Designing a minibinder for 3-hydroxyacyl-[acyl-carrier-protein] dehydratase

The surface this binder covers runs across loops, short stretches of helix and a strand of 3-hydroxyacyl-[acyl-carrier-protein] dehydratase, a fatty acid synthesis enzyme from Bacilli. The binder has 87 residues and meets it with strands and loops. All structures and binding effects here are computed, not measured, and may be mistaken.

Target sequence: MINIETIMKLLPHSYPFLLVDKVVSYKKGVIECRKNITINEPYFQGHFPKQPVVPGVLMIEMAAQSAGLLCILDYIGLEEIDKIVDYEAITNKVGYLASVKNFKFKKLVMPGDQLRIICELQSNLGKLLGIDAVILDEEGKEVASGKMLVSKNED

Starting binder: SKFDFVFVKPKSLFDINVGSFRLSPDVYILVEKFKDKYSVLVRTKYDIYFFTYDDKNLKLLSSFGDGPDIDEIIKLVKEVIEEFEKS

Here is the predicted structure of the unmutated complex.
Amino acid sequence: MINIETIMKLLPHSYPFLLVDKVVSYKKGVIECRKNITINEPYFQGHFPKQPVVPGVLMIEMAAQSAGLLCILDYIGLEEIDKIVDYEAITNKVGYLASVKNFKFKKLVMPGDQLRIICELQSNLGKLLGIDAVILDEEGKEVASGKMLVSKNED
Amino acid sequence: SKFDFVFVKPKSLFDINVGSFRLSPDVYILVEKFKDKYSVLVRTKYDIYFFTYDDKNLKLLSSFGDGPDIDEIIKLVKEVIEEFEKS
């Protein structure tokens, strides 16, 4: 649905820490993103030698970036993406991760895996947004889940 | 306190413990302990760092940004690991 070239314009992140490859689906308040895990990820050189496993904190970061895309798309609207002239003004609206709650990890993730990252807006608390995140493997089995508070950057 | 600490209790088969530290609007740190090894993600306003820490050896595995002083980030990472250990 939304490719990496557009994601690179919407998010301020870049290599090697842009961790979302594609937006698979979007509607107001709900996004599904994809991350492919490859052996060439730089953190596998030390996490762990001969046993590559995606760190849990980087899966939280994948969820945070997906939540950032959700917030941007809820703000601008999907149909307005191809009309954007000043992407810097849009990326300045990306908030920051304020806190992480109740994250749990049910399955190890290794090179060759494809992650489905689903974020859903649950609450609007003034300047903070409550977002639930679920990360699934490509078969739909839960890999990780948790809650995030994201600061709005609307003014 | 210098840290806005939230312990993220694991519900997994792998004893993964994660803590979240908010130092300012622009600086947050995620710490993971998996078995006796630490992984630390540091995000500042312009920079991102990913470290591992094992047997007193802190290693920077990947980074992005033109951050002014890696030594300040290393000091911060060590302080956060110590605070995480206390919880």

Each step makes substitutions in the current lead, the best binder so far, and is compared with it.

Q: What does F34H+R43D+F50W+S63L do to the starting binder?

A: These strand positions meet the target's F48 (from F34), H13 (from R43), and F17, Y43, P55 and L58 (from F50), while S63 only grazes it. The result is a large predicted loss. No reliable bound arrangement emerges, so no single substitution can be blamed. The starting binder stays.

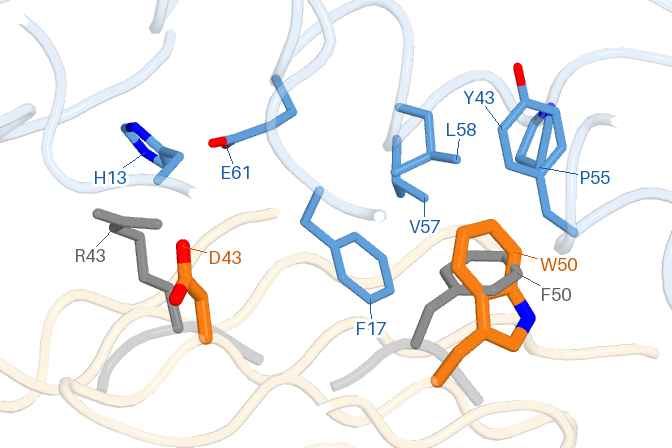
F50W and R43D near target H13, F17, Y43 and E61, with old side chains gray, new ones orange and target residues blue. Only one of the repeated predictions is pictured each time, with dashes for its possible hydrogen bonds; the text counts only contacts that most of the models share.

Q: How does V8L fare?

A: Loop residue V8 rests against the target's V100. The variant ranks about the same and is not kept. Leucine also reaches target K101, but the added reach seems to count for little.

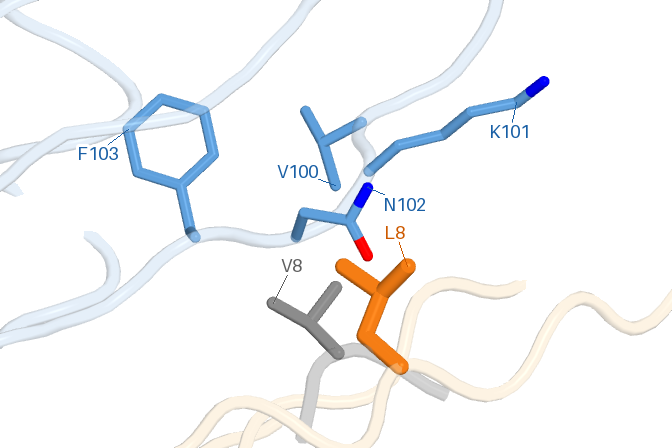
V8L beside target V100 to F103.

Q: What happens with R22M?

A: R22, on strand 2, lies against the target's Y96. The substitution is predicted to be tolerated, and the lead is unchanged. Methionine contacts target L97, A98 and S99 instead, suggesting that the positive charge is dispensable.

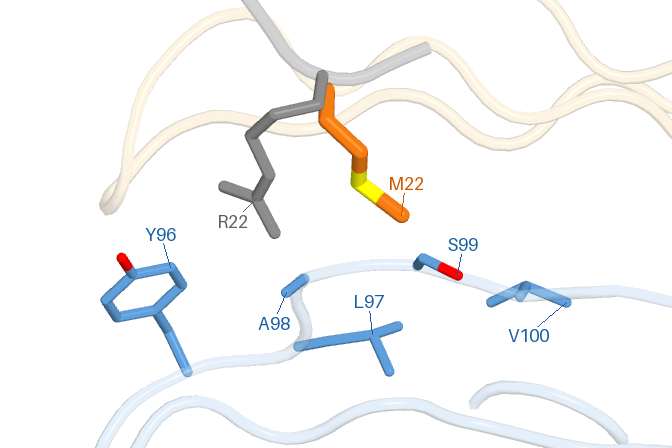
R22M along target Y96 to V100.

Q: What about P25V+L30F+F50Q+S63K?

A: Loop residue P25 touches the target's Y96, and L30 on strand 3 touches its V57 and I60. F50 sits in its hydrophobic patch, with S63 at the margin. The variant ranks far lower and is dropped. It has no dependable modelled placement. A polar glutamine in that patch is one possible cause, but it is not tested alone.

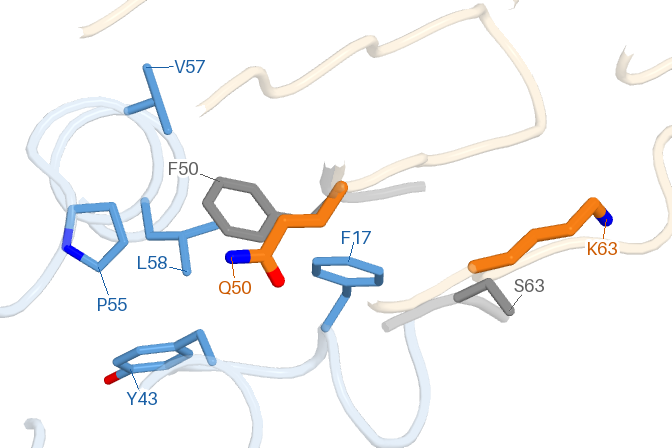
F50Q and S63K, with target F17, Y43, P55, V57 and L58.

Q: What is the effect of K9D?

A: Loop residue K9 just brushes the target's F103. The variant is predicted to bind more tightly and becomes the current lead. Aspartate forms a salt bridge with target K104, so the likely benefit is attraction where two positive charges were neighbors.

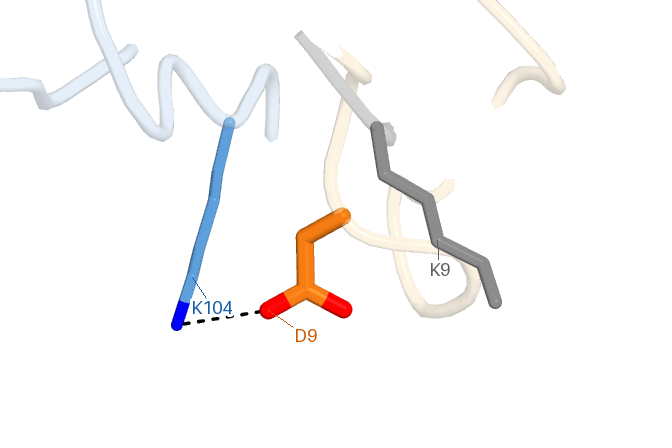
K9D near target K104.

Q: Where does F50N leave the design?

A: From strand 5, F50 contacts the target's F17, Y43, P55, V57 and L58. This step brings a predicted loss and is set aside. Asparagine retains only the F17 contact. Small and polar, it probably cannot cover the nonpolar surface that the ring does.

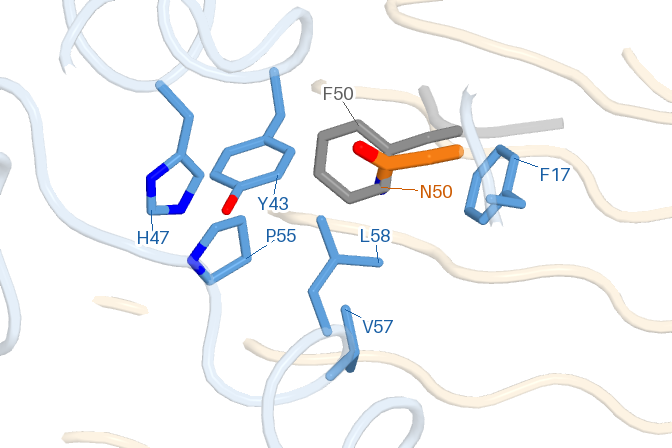
F50N among target F17, Y43, P55, V57 and L58.

Q: How does E32R compare?

A: E32, on strand 3, touches the target's P55 and hydrogen-bonds to the backbone of its G56 and V57. The substitution is predicted to be severely damaging, so glutamate stays. Arginine touches target G56 and F105 but makes neither bond. G56 and V57 begin a helix, where exposed backbone NH groups typically welcome a carboxylate, and arginine probably cannot serve as their partner.

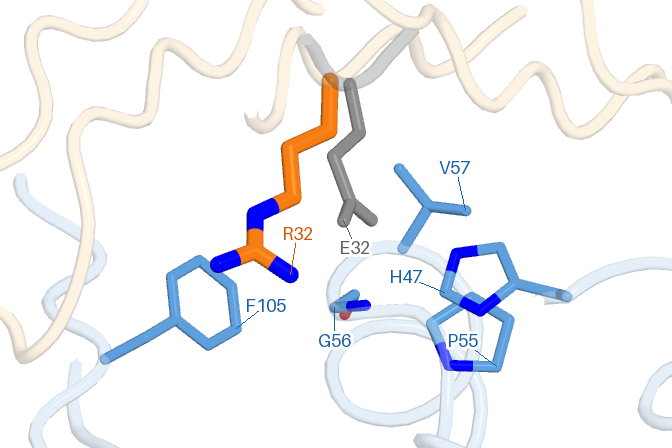
E32R near target P55, G56, V57 and F105.

Q: What comes of F14Y?

A: Loop residue F14 lies along the target's K106, K107 and L108. There is no clear predicted change, and F14 remains. Tyrosine contacts target F105, K107 and L108, so either ring appears to suit this loop.

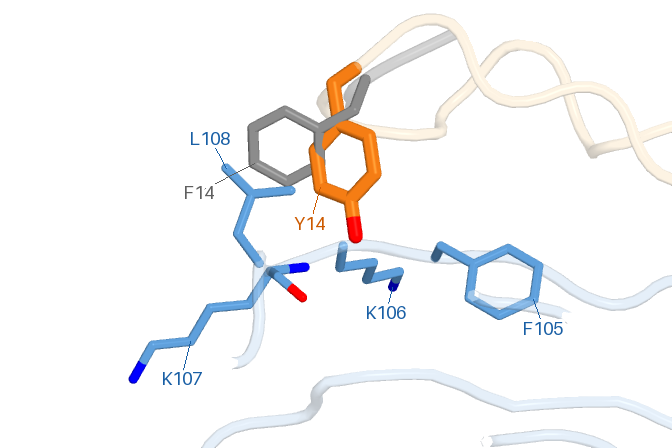
F14Y beside target F105 to L108.

Q: What does K37P do?

A: K37, on strand 4, leans on the target's F48. The variant is predicted to bind much more weakly and is discarded. Proline still touches F48, but elsewhere the binder loses contacts from V18 to target I60, L41 to target F17 and R43 to target H13. Proline lacks a backbone NH and restricts the chain, so it may distort the strand.

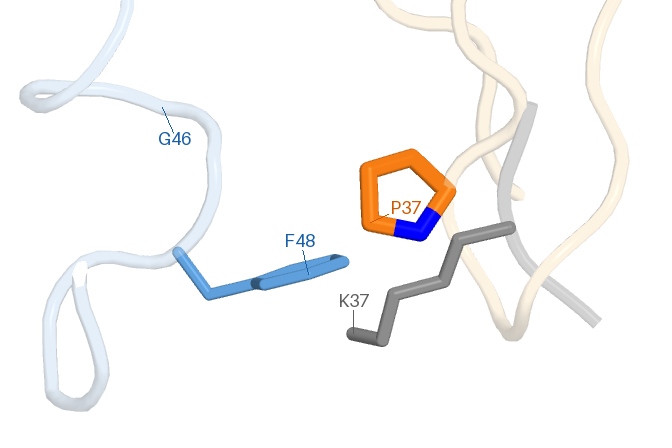
K37P near target G46 and F48.

Q: And E32K?

A: This replaces the glutamate bonded to the backbone of the target's G56 and V57. The variant ranks far lower and is not adopted. Like arginine, lysine touches target G56 and F105 without those bonds, strengthening the inference that this site wants an acceptor rather than a positive charge.

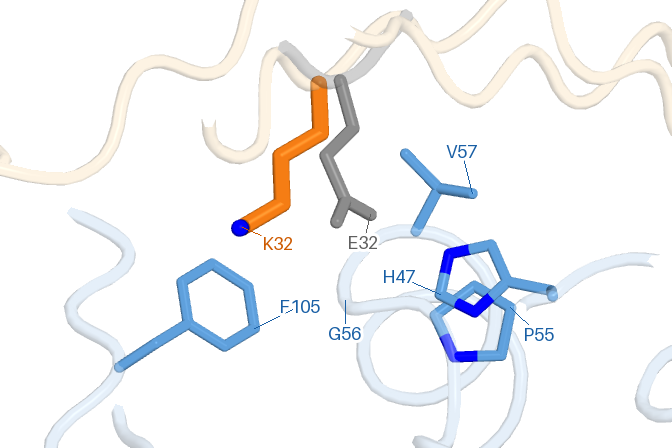
E32K near target P55, G56, V57 and F105.

Q: How does K11E+V18L+Y28L+K37L fare?

A: Loop residue K11 has no steady partner. On the strands, V18 meets the target's I60 and F105, Y28 its L97, and K37 its F48. The combination gives a predicted gain and becomes the current lead, with K9D retained. E11 forms a salt bridge with target K104. The leucines keep their predecessors' partners, and L37 adds target H47. Charge pairing and nonpolar fit may both help, but their shares cannot be separated.

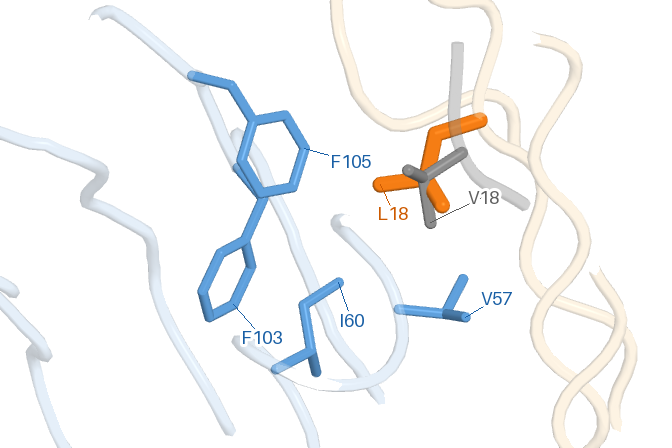
V18L with target V57, I60, F103 and F105.

Q: What follows from F64L?

A: F64, on strand 6, contacts the target's H13, S14 and F17. The ranking holds about level, and the lead stands. Leucine reaches the same residues, so an aromatic ring seems unnecessary here.

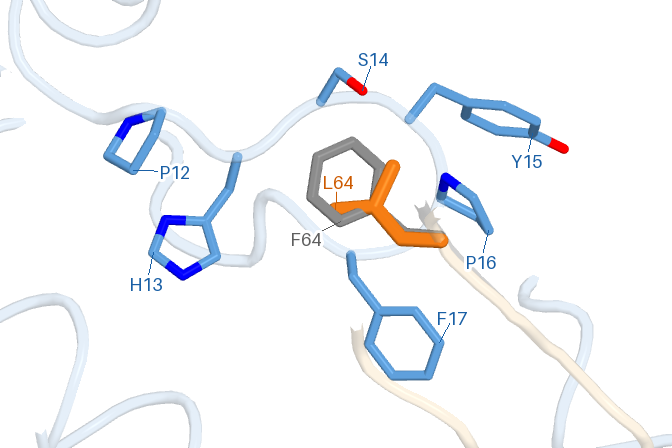
F64L beside target P12 to F17.

Q: What is the outcome of L41R?

A: L41, on strand 4, touches the target's F17, V57 and E61. The variant is predicted to bind more weakly, so leucine is kept. Arginine forms a salt bridge with E61 and touches target V57 and L58, but gives up F17. The binder's R43 also loses contact with target E61 and L97. The new charge pair probably fails to repay crowding R43 and placing a charge among nonpolar residues.

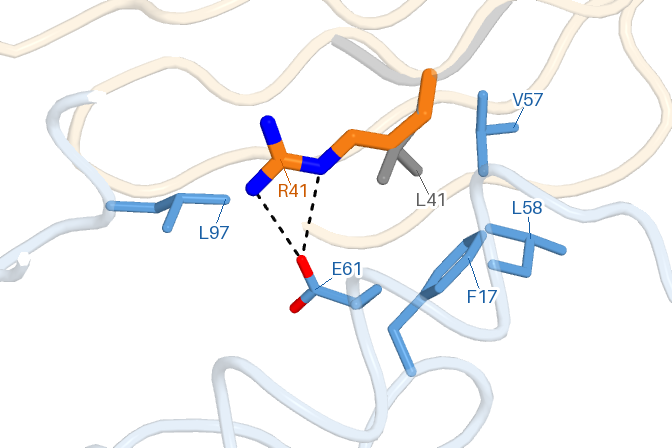
L41R among target F17, V57, L58, E61 and L97.

Q: How does S62L turn out?

A: S62, on strand 6, meets the target's F17 and P42. The substitution is predicted to be tolerated but is not carried forward. Leucine adds contacts with target P16 and Y43, and the contacts do not explain why this brings no gain.

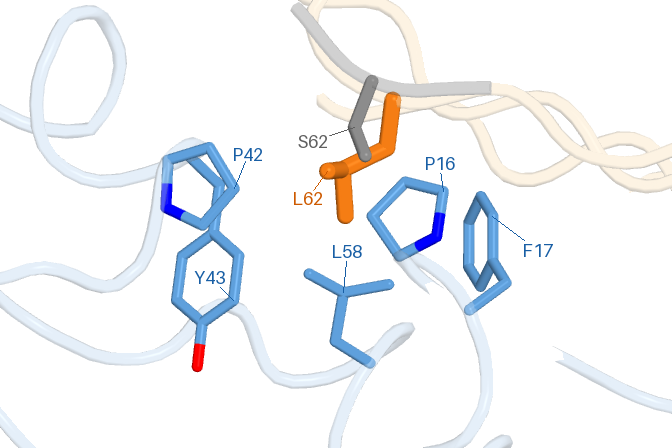
S62L near target P16, F17, P42 and Y43.

Q: What about F14Q+L18I+P25F+F50M?

A: F14 lines the target's F105 to L108, L18 touches its I60 and F105, P25 its Y96, and F50 the patch around its F17 and Y43. The set ranks lower and is dropped. Q14 has no steady contact, I18 trades target I60 for G56, M50 loses target V57, and F25 keeps Y96. The salt bridge from binder E11 also disappears. Reduced nonpolar coverage is a plausible cause, though no substitution is isolated.

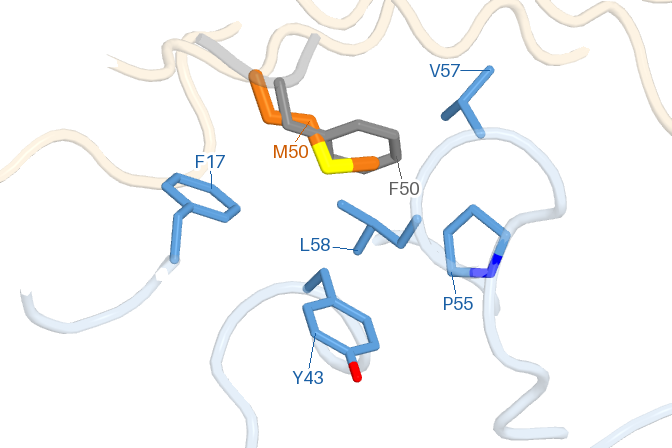
F50M among target F17, Y43, P55, V57 and L58.

Q: What does F34Y+L41M+S62N+F64V do?

A: F34 touches the target's F48 and L108, while L41, S62 and F64 all border its F17. The outcome is a predicted loss, and the lead is unchanged. Y34 loses target L108, M41 trades F17 for L58, and V64 loses target H13 and S14. N62 gains a hydrogen bond to the backbone of target P16, which apparently does not offset the combined losses.

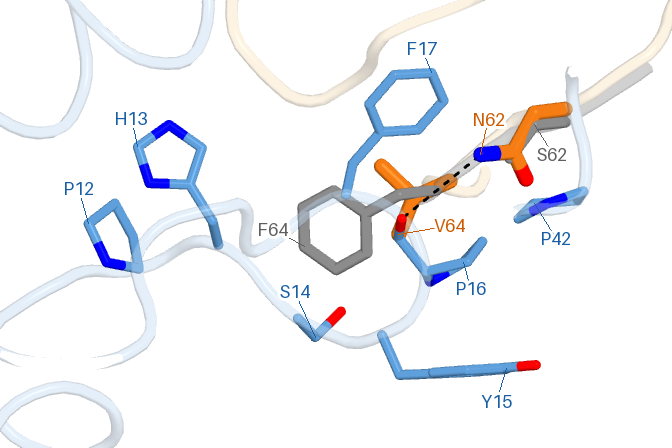
F64V and S62N near target P12 to F17 and P42.

The best design overall comes from step 11 and carries K9D+K11E+V18L+Y28L+K37L. It ranks far higher than the start, and its interface is predicted with confidence.

Final binder: SKFDFVFVDPESLFDINLGSFRLSPDVLILVEKFKDLYSVLVRTKYDIYFFTYDDKNLKLLSSFGDGPDIDEIIKLVKEVIEEFEKS

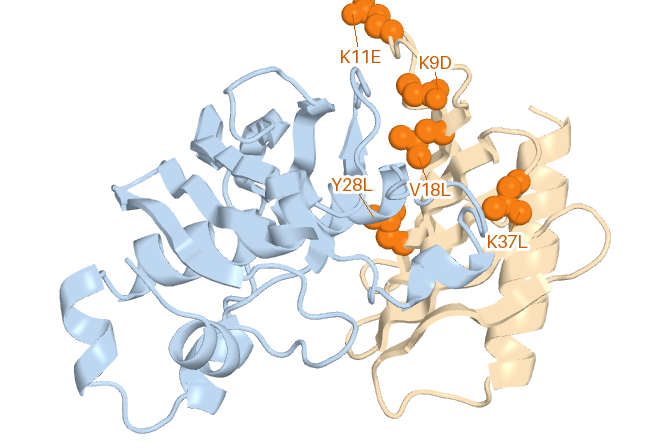
The final complex, with the target pale blue, the binder pale orange and side chains that differ from the start as orange spheres.

For this target, the predictions favor a nonpolar binding face with well-placed acids. Glutamate at binder position 32 bonds to the backbone of target G56 and V57. Acidic residues in the loop at positions 9 and 11 suit target K104, with E11 making the salt bridge in the final model. Phenylalanine at 50 covers the patch around target F17 and Y43, supported by leucine at 41.

Binder leucines at 18 and 30 meet target I60, and those at 28 and 37 meet target L97 and F48 respectively, though none is tested alone. Position 14 accepts phenylalanine or tyrosine, 64 accepts phenylalanine or leucine, and 8, 22 and 62 show some freedom.

The predictions argue against a positive charge at 32, proline at 37, asparagine at 50 and arginine at 41. They favor preserving the backbone hydrogen bonds and nonpolar fit over simply adding contacts.